The binder covered a largely hydrophobic surface of a DUF192 domain-containing protein from a Candidatus Aenigmatarchaeota archaeon, made up of a helix, the neighboring loops and a stretch of backbone open to hydrogen bonding.

Target sequence: MKNTTVTVHGRTLRVRAVFNILSQMRGMMFRSWRDVGDGMLFVFPREARWGVEMPFCVPMDLVFVDRNGIVVDVQEATPWKLNPLTWKIYKPCAACAYVLELRPGLGKLFKRGSKARLNL

Starting 64-residue minibinder: GRMVFDEDDKDNILHALNTDARLLSVRRLPDGTIVYAFIFEDEPDVIVEAKDDNGRARFTMWPA

Structure prediction before any mutation:
Amino acid sequence: MKNTTVTVHGRTLRVRAVFNILSQMRGMMFRSWRDVGDGMLFVFPREARWGVEMPFCVPMDLVFVDRNGIVVDVQEATPWKLNPLTWKIYKPCAACAYVLELRPGLGKLFKRGSKARLNL
Amino acid sequence: GRMVFDEDDKDNILHALNTDARLLSVRRLPDGTIVYAFIFEDEPDVIVEAKDDNGRARFTMWPA
């Protein structure tokens, strides 16, 4: 895992980048923002409509980014509750190569079609 | 959140367990299912469980 930054609109966010499939399968499960900073950046080997689930996670904003650094979708995600109807899978409206999971509110820095600079 | 992986990704998960994780235990459930528990060395505060159910692998994670 690697600590890095994401730059958007002149603002720098500190994120933990996760590249391997086991770290991505865990994601933010059993973590707090104290452990990762502003967010977690998922780096995939291929573009797809990668789905996000929220078991044992804190609330967050989701930013989906294509291989060219263009934001394709922004969503707000809520943790699973006891009711299985709350177990939503969050998918982007278009294929992405990166998913950025951020502290609630930080997703407002991103809009569809904007370029995010991922310092990978 | 955590990423949702499909059947196409199961071989990659198994490969990662063989290369980046350490086997902690093997147990057989009463129904015959075999459960393998691994610790992922980069994230030692979770345990990865893989269940072998008739050649089909299923994965879960729990706090260590």
């Amino acid at each position: 895992m690697k600590n890095t930054t994401v730059t958007v609109h002149g603002r720098t966010l500190r994120v933990r980048a996760v590249f391997n499939i086991l770290s991505q399968m865990r994601g933010m499960m059993f973590r707090s923002w104290r452990d990762v900073g502003d967010g977690m950046l998922f780096v995939f080997p291929r573009e797809a409509r990668w789905g996000v689930e929220m078991p044992f996670c804190v609330p967050m904003d989701l930013v989906f980014v294509d291989r060219n650094g263009i934001v394709v979708d922004v969503q707000e995600a809520t943790p699973w509750k006891l009711n299985p109807l709350t177990w939503k899978i969050y998918k982007p409206c278009a294929a992405c190569a990166y998913v950025l999971e951020l502290r609630p509110g930080l997703g407002k820095l991103f809009k569809r079609g904007s370029k995010a600079r991922l310092n990978l | 959140g955590r990423m949702v992986f499909d059947e196409d990704d199961k071989d990659n998960i198994l490969h990662a367990l063989n290369t980046d994780a350490r086997l902690l235990s093997v147990r057989r459930l009463p129904d015959g299912t075999i459960v393998y528990a691994f610790i992922f060395e980069d994230e030692p505060d979770v345990i990865v469980e893989a269940k072998d159910d008739n050649g089909r692998a299923r994965f879960t994670m729990w706090p260590a």

All structures and binding effects described here were computed, not measured.

At the start, the binder's N-terminal loop formed backbone hydrogen bonds with target Gln24, Met28, Gly51 and Glu53. Its first helix rested against target Ile21, Leu22 and Met25, while its third and fourth strands covered target Met25, Arg26, Met29 and Phe30. Each variant carried substitutions in the binder and was compared with the parent sequence, the best design up to that point.

## Variant 1

Asn12Gln/Val48Ile/Asp53Glu lengthened three side chains by one carbon each. Helical Asn12 had grazed target Ile21; in the third strand, Val48 had scarcely reached target Met25, and Asp53 had no lasting contact. Predicted affinity rose, and this became the parent sequence. Gln12 now lay against target Ile21 and Ile48 against target Leu22, while binder Glu53 remained unengaged. The extra reach probably improved coverage of the target helix, although the individual contributions were not separated.

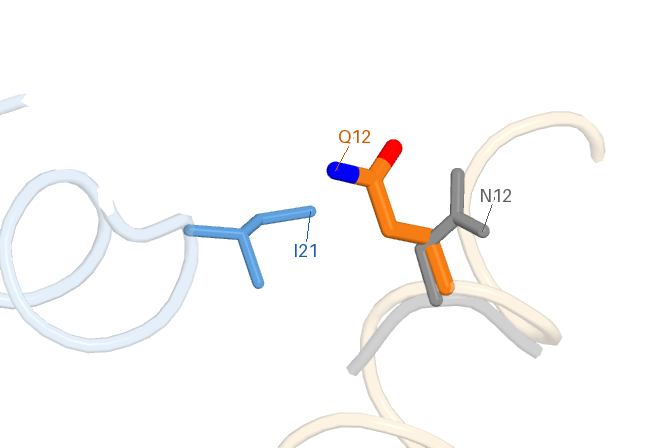
Asn12Gln beside target Ile21, with the old side chain in gray, the new one in orange and the target in blue. In every panel, a dashed line is a polar contact in that particular model; the discussion ignores those that don't recur across predictions.

## Variant 2

Gln12Lys/Pro63Leu replaced the glutamine on target Ile21 and a fourth-strand proline on target Phe30. The variant greatly underperformed in silico and was discarded. No reliable binding arrangement emerged, so new contacts could not be read. A charge beside a hydrocarbon side chain, or the loss of proline's rigid ring, may have been responsible.

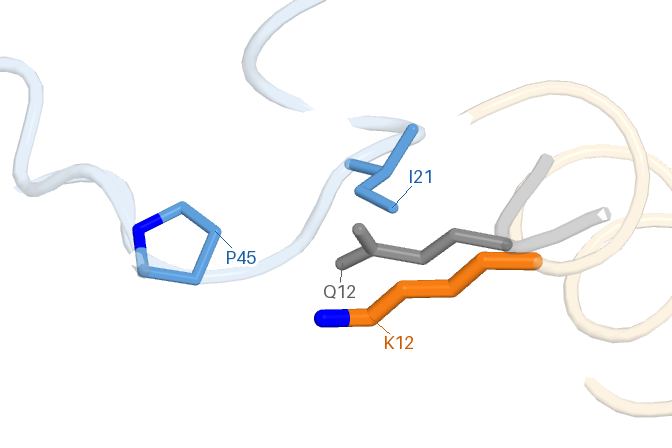
Gln12Lys with target Ile21 and Pro45.

## Variant 3

In Phe5Trp/Gln12Tyr/Leu17Ile, the original loop phenylalanine had nestled among target Ile21, Gln24, Met25 and Trp50, while helical Gln12 and Leu17 had touched target Ile21 and Leu22, respectively. Predicted affinity fell sharply, and the parent sequence was kept. The binder could not be placed with confidence. Two bulkier side chains near target Ile21 might have crowded that surface.

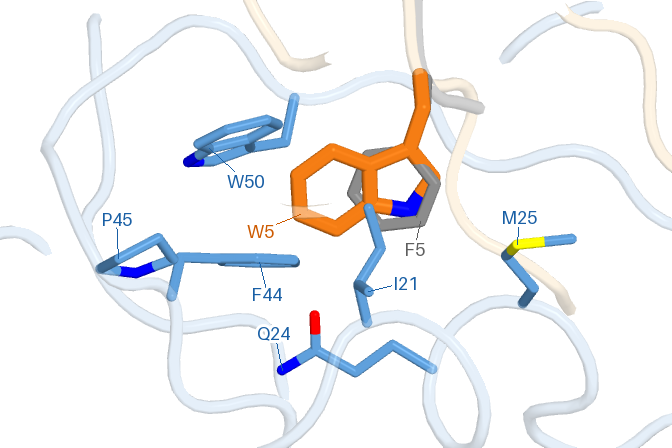
Phe5Trp with target Ile21, Gln24, Met25, Phe44, Pro45 and Trp50.

## Variant 4

Phe5Tyr/Phe40Tyr/Phe59Glu altered three aromatic contacts: Phe5 between the target helix and target Trp50, loop residue Phe40 on target Leu22 and Ser23, and fourth-strand Phe59 on target Met25. The combination was far inferior by the score and was dropped. Its binding mode was uncertain, but burying two hydroxyls and a carboxylate would plausibly have cost favorable interactions with water.

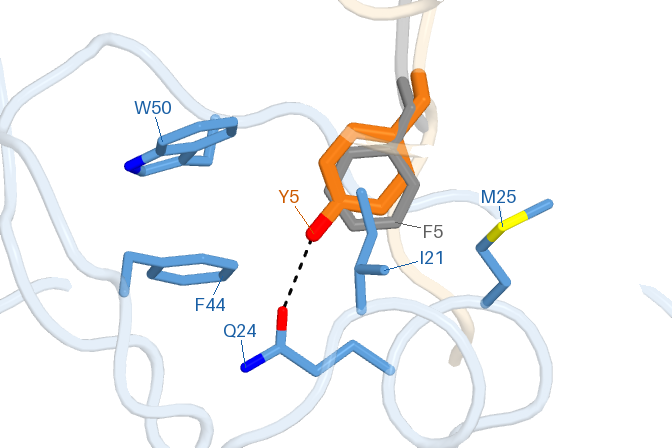
Phe5Tyr with target Ile21, Gln24, Met25, Phe44 and Trp50.

## Variant 5

Gly1Arg/Phe40Leu/Glu43Gln changed three loop residues. The Gly1 backbone had hydrogen-bonded to target Met28 and Glu101, and Phe40 had covered target Leu22 and Ser23. Glu43 had contacted target Met1 and Ser23 and formed salt bridges with target Arg26 and Arg31. Computed to be highly unfavorable, the variant was rejected. No dependable complex was obtained. Arginine may not have fitted at the terminus, and neutral glutamine could not preserve the salt bridges.

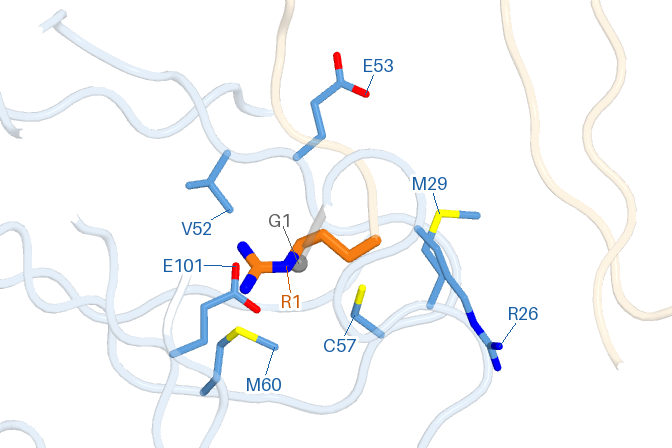
Gly1Arg overlaid on the earlier design's pose, with target Arg26, Met29, Val52, Glu53, Cys57, Met60 and Glu101.

## Variant 6

Glu43Phe/Phe59Ala exchanged the glutamate paired with target Arg26 and Arg31 and the ring resting on target Met25. A steep fall in predicted affinity left the parent sequence in place. The interface was unresolved, but removing both a complementary charge and a nonpolar contact offered a reasonable explanation.

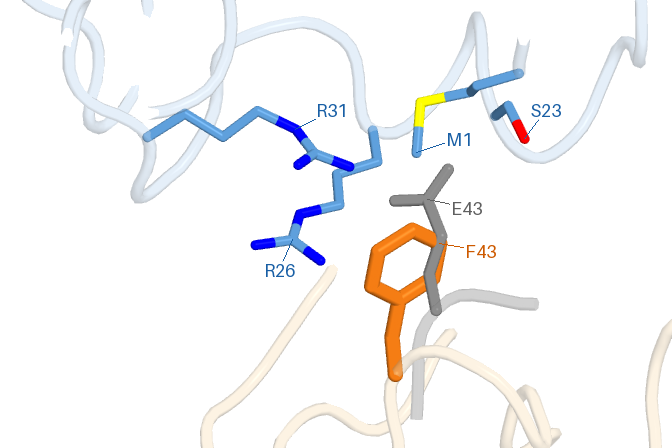
Glu43Phe with target Met1, Ser23, Arg26 and Arg31.

## Variant 7

Gly1Gln/Asp9Met affected the N-terminal loop, where Gly1 had bonded to target Met28 and Glu101 and Asp9 had formed a salt bridge with target Arg46. This pair underperformed by a wide margin in silico and was set aside, with no trustworthy model of its contacts. Methionine could not replace the ion pair, and a side chain at position 1 may have disturbed the backbone bonds.

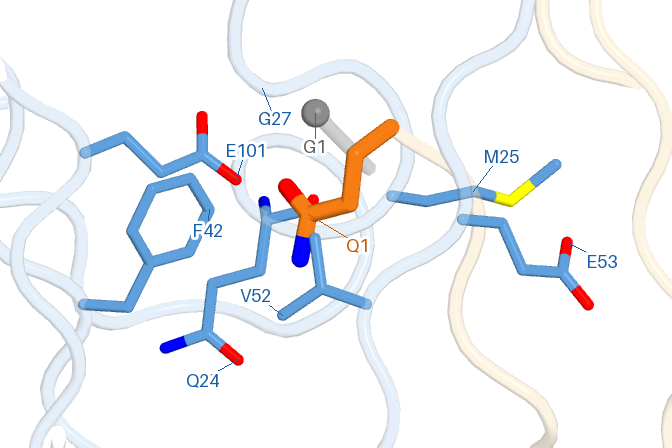
Gly1Gln with target Gln24, Met25, Gly27, Phe42, Val52, Glu53 and Glu101.

## Variant 8

Arg2Met/Ala16Glu/Pro63Phe spanned the interface. Arg2 had lain against target Met29, Glu53 and Pro55, helical Ala16 against target Leu22, and Pro63 against target Phe30. The parent sequence was far superior by the score and was retained. The variant found no convincing position on the target. A carboxylate facing leucine and the loss of a positive charge near target Glu53 were both possible causes.

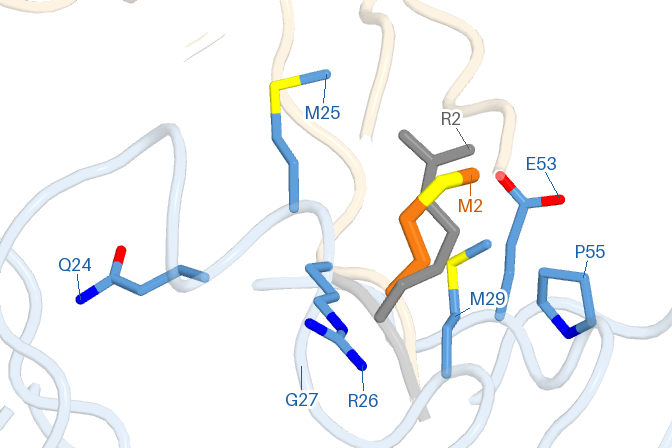
Arg2Met with target Gln24, Met25, Arg26, Gly27, Met29, Glu53 and Pro55.

## Variant 9

Gly1Ile/Glu43His/Met61Trp replaced the glycine bonded to target Met28 and Glu101, the acidic partner of target Arg26 and Arg31, and a fourth-strand methionine on target Met25 and Arg26. Predicted affinity fell greatly, and none of the substitutions was kept. The geometry was too uncertain to interpret, though bulky isoleucine and tryptophan may have fitted less readily than flexible glycine and methionine. Histidine also lacked the negative charge.

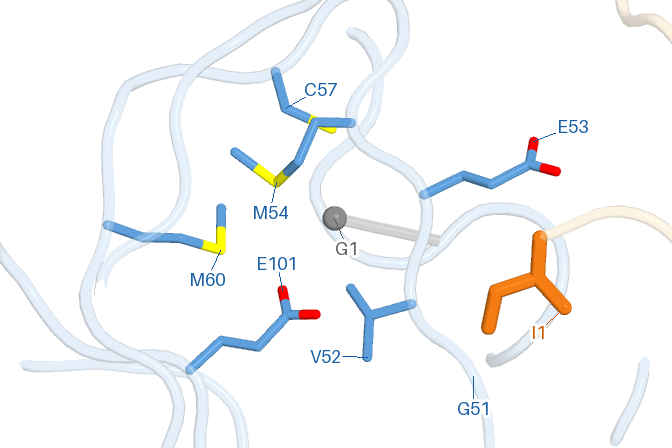
Gly1Ile overlaid on the earlier design's pose, with target Gly51, Val52, Glu53, Met54, Cys57, Met60 and Glu101.

## Variant 10

Leu17Phe/Asp20Tyr put two aromatic rings on the binder helix, where Leu17 had touched target Leu22 and Asp20 had hydrogen-bonded to target Asn20. The change was computed to be strongly unfavorable and was abandoned. No credible interface was modelled; perhaps the rings were too large to let the two helices approach closely.

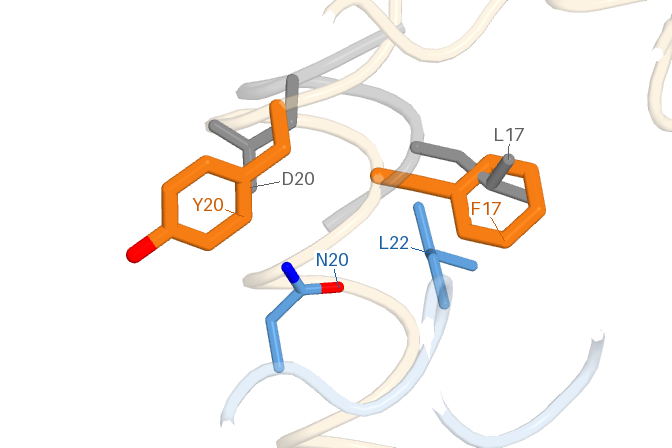
Asp20Tyr and Leu17Phe with target Asn20 and Leu22.

## Variant 11

Gln12Arg/Pro63Gly revisited the contacts with target Ile21 and Phe30, respectively. It underperformed in silico and was not carried forward. Arg12 still met target Ile21 and also reached target Pro45, and binder Phe5 gained target Phe44. However, Gly63 only brushed target Phe30, and binder Trp62 lost target Phe56. Looser packing at the C-terminus seemed to outweigh the gains.

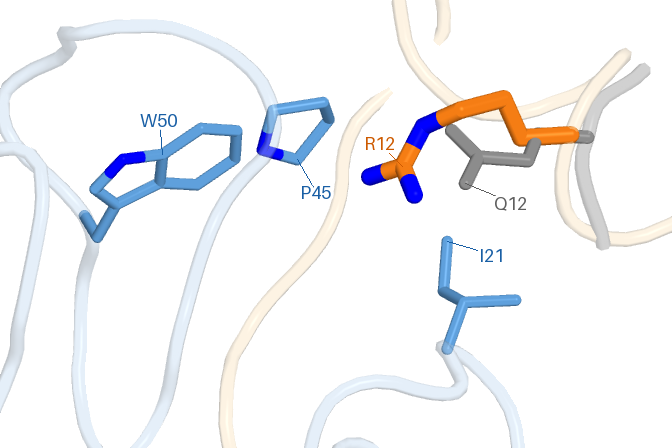
Gln12Arg with target Ile21, Pro45 and Trp50.

## Variant 12

Phe40Leu/Pro63Phe shrank the side chain on target Leu22 and Ser23 and enlarged the one on target Phe30. Predicted affinity fell, so the parent sequence stood. Leu40 retained only target Leu22, whereas Phe63 spread across target Arg26, Met29 and Phe30. Binder Phe59 and Trp62 lost target Met25 and Phe56, respectively, suggesting that the new ring was accommodated at its neighbors' expense.

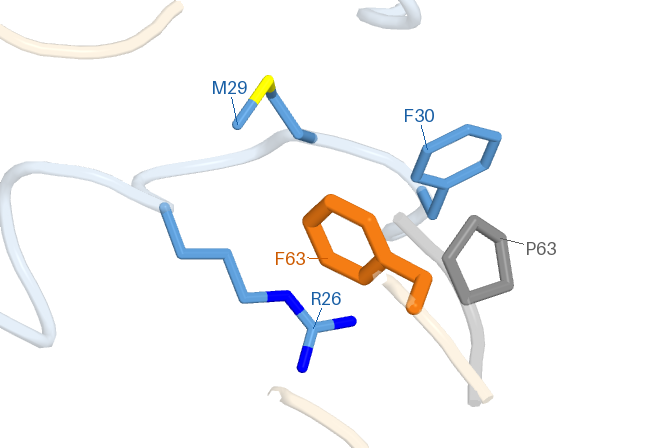
Pro63Phe with target Arg26, Met29 and Phe30.

## Variant 13

Gly1Arg/Pro63Val altered both ends of the binder: the glycine bonded to target Met28 and Glu101, and the proline against target Phe30. By the score, the result was greatly inferior, and it was discarded. Its placement was unreliable, as in every earlier variant lacking Gly1, which hinted that the terminal site had little room for a side chain.

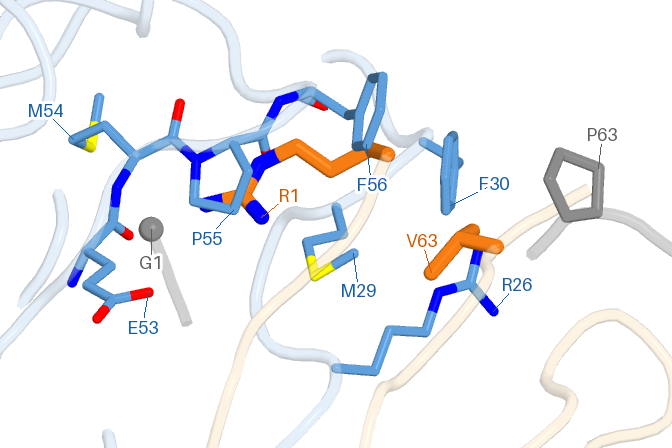
Gly1Arg and Pro63Val overlaid on the earlier design's pose, with target Arg26, Met29, Phe30, Glu53, Met54, Pro55 and Phe56.

## Variant 14

Before Val4Arg/Phe5Trp/Pro63Ala, loop residue Val4 had contacted target Gly51 and Glu53, Phe5 had sat among target Ile21, Gln24, Met25 and Trp50, and Pro63 had met target Phe30. The set was computed to be unfavorable and was not adopted. Arg4 kept the backbone bond to target Gly51, reached target Ile89 and formed a salt bridge with target Glu53, while Ala63 still touched target Phe30. Trp5, however, made no persistent contact. The added ion pair apparently could not repay the lost aromatic packing.

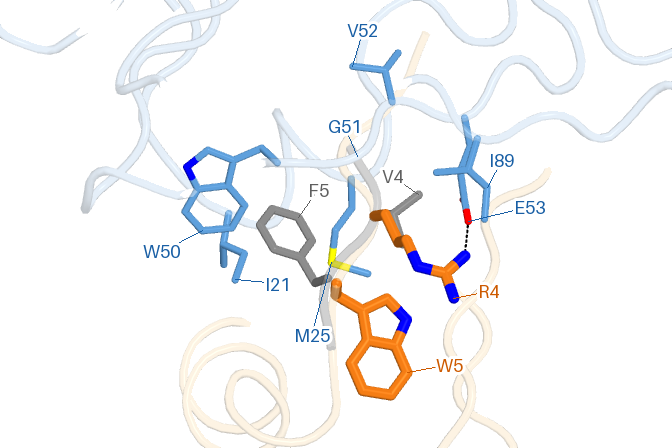
Val4Arg and Phe5Trp with target Ile21, Met25, Trp50, Gly51, Val52, Glu53 and Ile89.

## Variant 15

Glu41Pro/Val46Phe changed a loop residue without stable target contacts and a third-strand valine lying on target Arg26. The variant outperformed the parent sequence in silico and replaced it. Phe46 covered target Arg26, Met29 and Phe30, while Pro41 stayed off the interface. Elsewhere, binder Gln12 gained target Pro45, Val4 stopped packing against target Gly51, and Glu43 traded target Met1 and Ser23 for packing against target Arg26. The broader nonpolar contact probably helped, although proline might also have stiffened the loop.

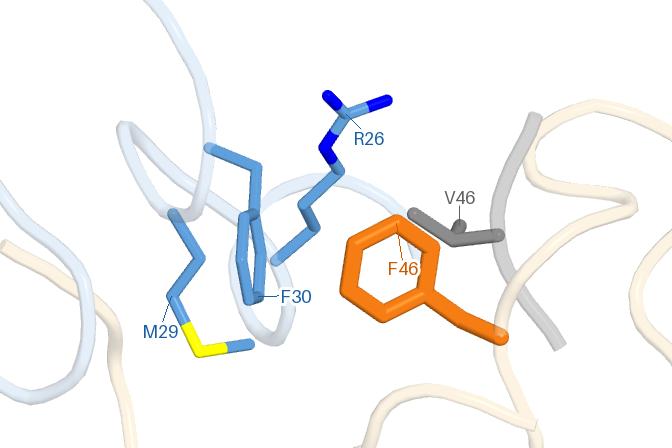
Val46Phe with target Arg26, Met29 and Phe30.

## Variant 16

Phe5Leu/Phe40Trp/Phe46Leu resized three hydrophobic residues. Phe5 had bridged the target helix and target Trp50, Phe40 had touched target Leu22 and Ser23, and Phe46 had covered target Arg26, Met29 and Phe30. There was a large fall in predicted affinity, and the variant was rejected. Trp40 added target Asn20, but Leu5 held only target Met25 and Leu46 lost target Met29. Binder Arg2 and Val4 gained contacts, yet Asp9 lost its salt bridge to target Arg46. Leucine was probably too small to replace the rings.

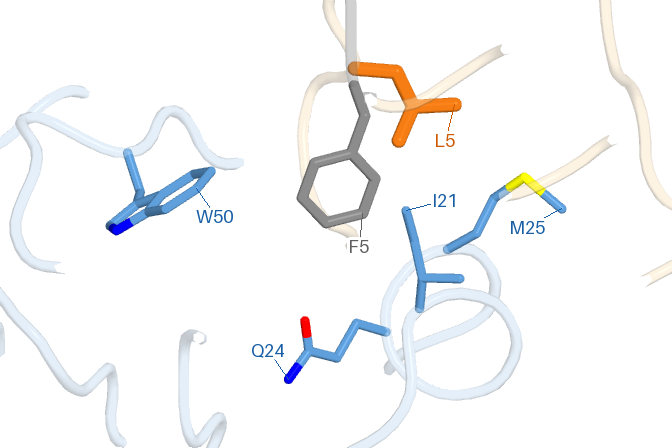
Phe5Leu with target Ile21, Gln24, Met25 and Trp50.

## Variant 17

Gly1Gln/Arg2Tyr/Ala16Val replaced the glycine bonded to target Met28 and Glu101, the arginine salt-bridged to target Glu53, and the alanine facing target Leu22. It underperformed severely in silico and went no further. No well-defined complex resulted, possibly because the altered terminus could no longer seat itself against the target backbone.

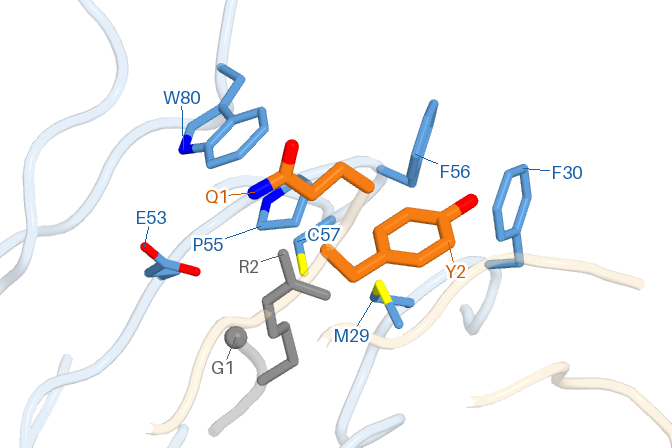
Arg2Tyr and Gly1Gln overlaid on the earlier design's pose, with target Met29, Phe30, Glu53, Pro55, Phe56, Cys57 and Trp80.

## Variant 18

Val4Thr/Leu17Ile made two exchanges of similar size, at the valine against target Glu53 and the leucine against target Leu22. The pair was superior by the score and was carried forward. Thr4 only skimmed target Glu53, and Ile17 kept target Leu22. Binder Phe5, Asp9 and Met61 gained target Pro45, Ile21 and Leu22, respectively, while binder Asp9, Gln12 and Phe40 lost target Trp50, Pro45 and Ser23. These shifts did not clearly explain the improvement. Leu17Ile had also appeared in variant 3, suggesting that its companions caused that loss.

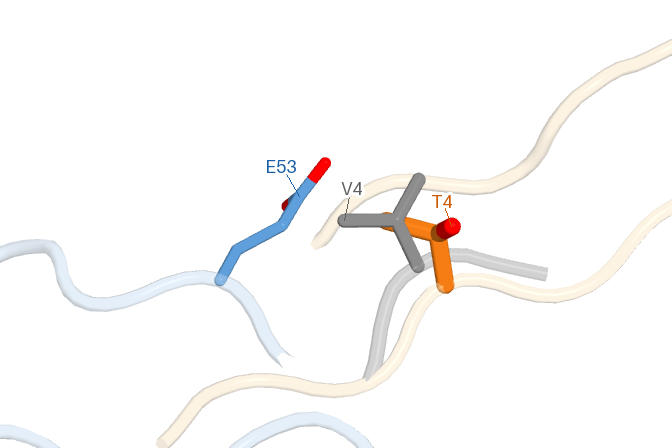
Val4Thr with target Glu53.

## The final design and the target's preferences

Variant 18 was the best design overall: GRMTFDEDDKDQILHAINTDARLLSVRRLPDGTIVYAFIFPDEPDFIIEAKDENGRARFTMWPA

It carried Val4Thr/Asn12Gln/Leu17Ile/Glu41Pro/Val46Phe/Val48Ile/Asp53Glu, far outperformed the starting design in silico, and had a confidently predicted interface.

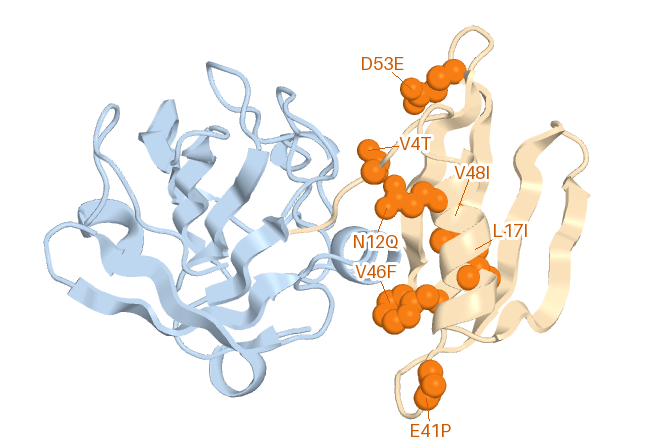
The final complex, with the target in pale blue, the binder in pale orange and side chains differing from the start as orange spheres.

The predictions favored an N-terminal loop held by backbone hydrogen bonds, with glycine at position 1 and Arg2 paired with target Glu53. Binder Met3, never varied, lay among target Phe42, Phe44, Trp50 and Val52. Position 5 appeared to need phenylalanine to span the target helix and target Trp50, since variants with leucine, tyrosine or tryptophan all underperformed.

Over target Ile21, Leu22 and Met25, the preferred binder surface was mostly aliphatic: Ile13, Ala16, Ile17, Ile48 and Met61, together with Gln12 and Phe40. An aromatic ring at binder position 46 and a compact proline at 63 suited target Phe30. Acidic binder residues Asp9, Asp20 and Glu43 complemented target Arg46, Asn20 and Arg26, respectively.

Because substitutions always came in groups, these preferences remained inferences. Taken together, the predictions argued against adding a side chain at position 1, removing the salt bridges, placing charges against the hydrophobic patch, or crowding the binder helix with aromatic rings. They favored preserving the terminal anchor while extending nonpolar packing from the third strand.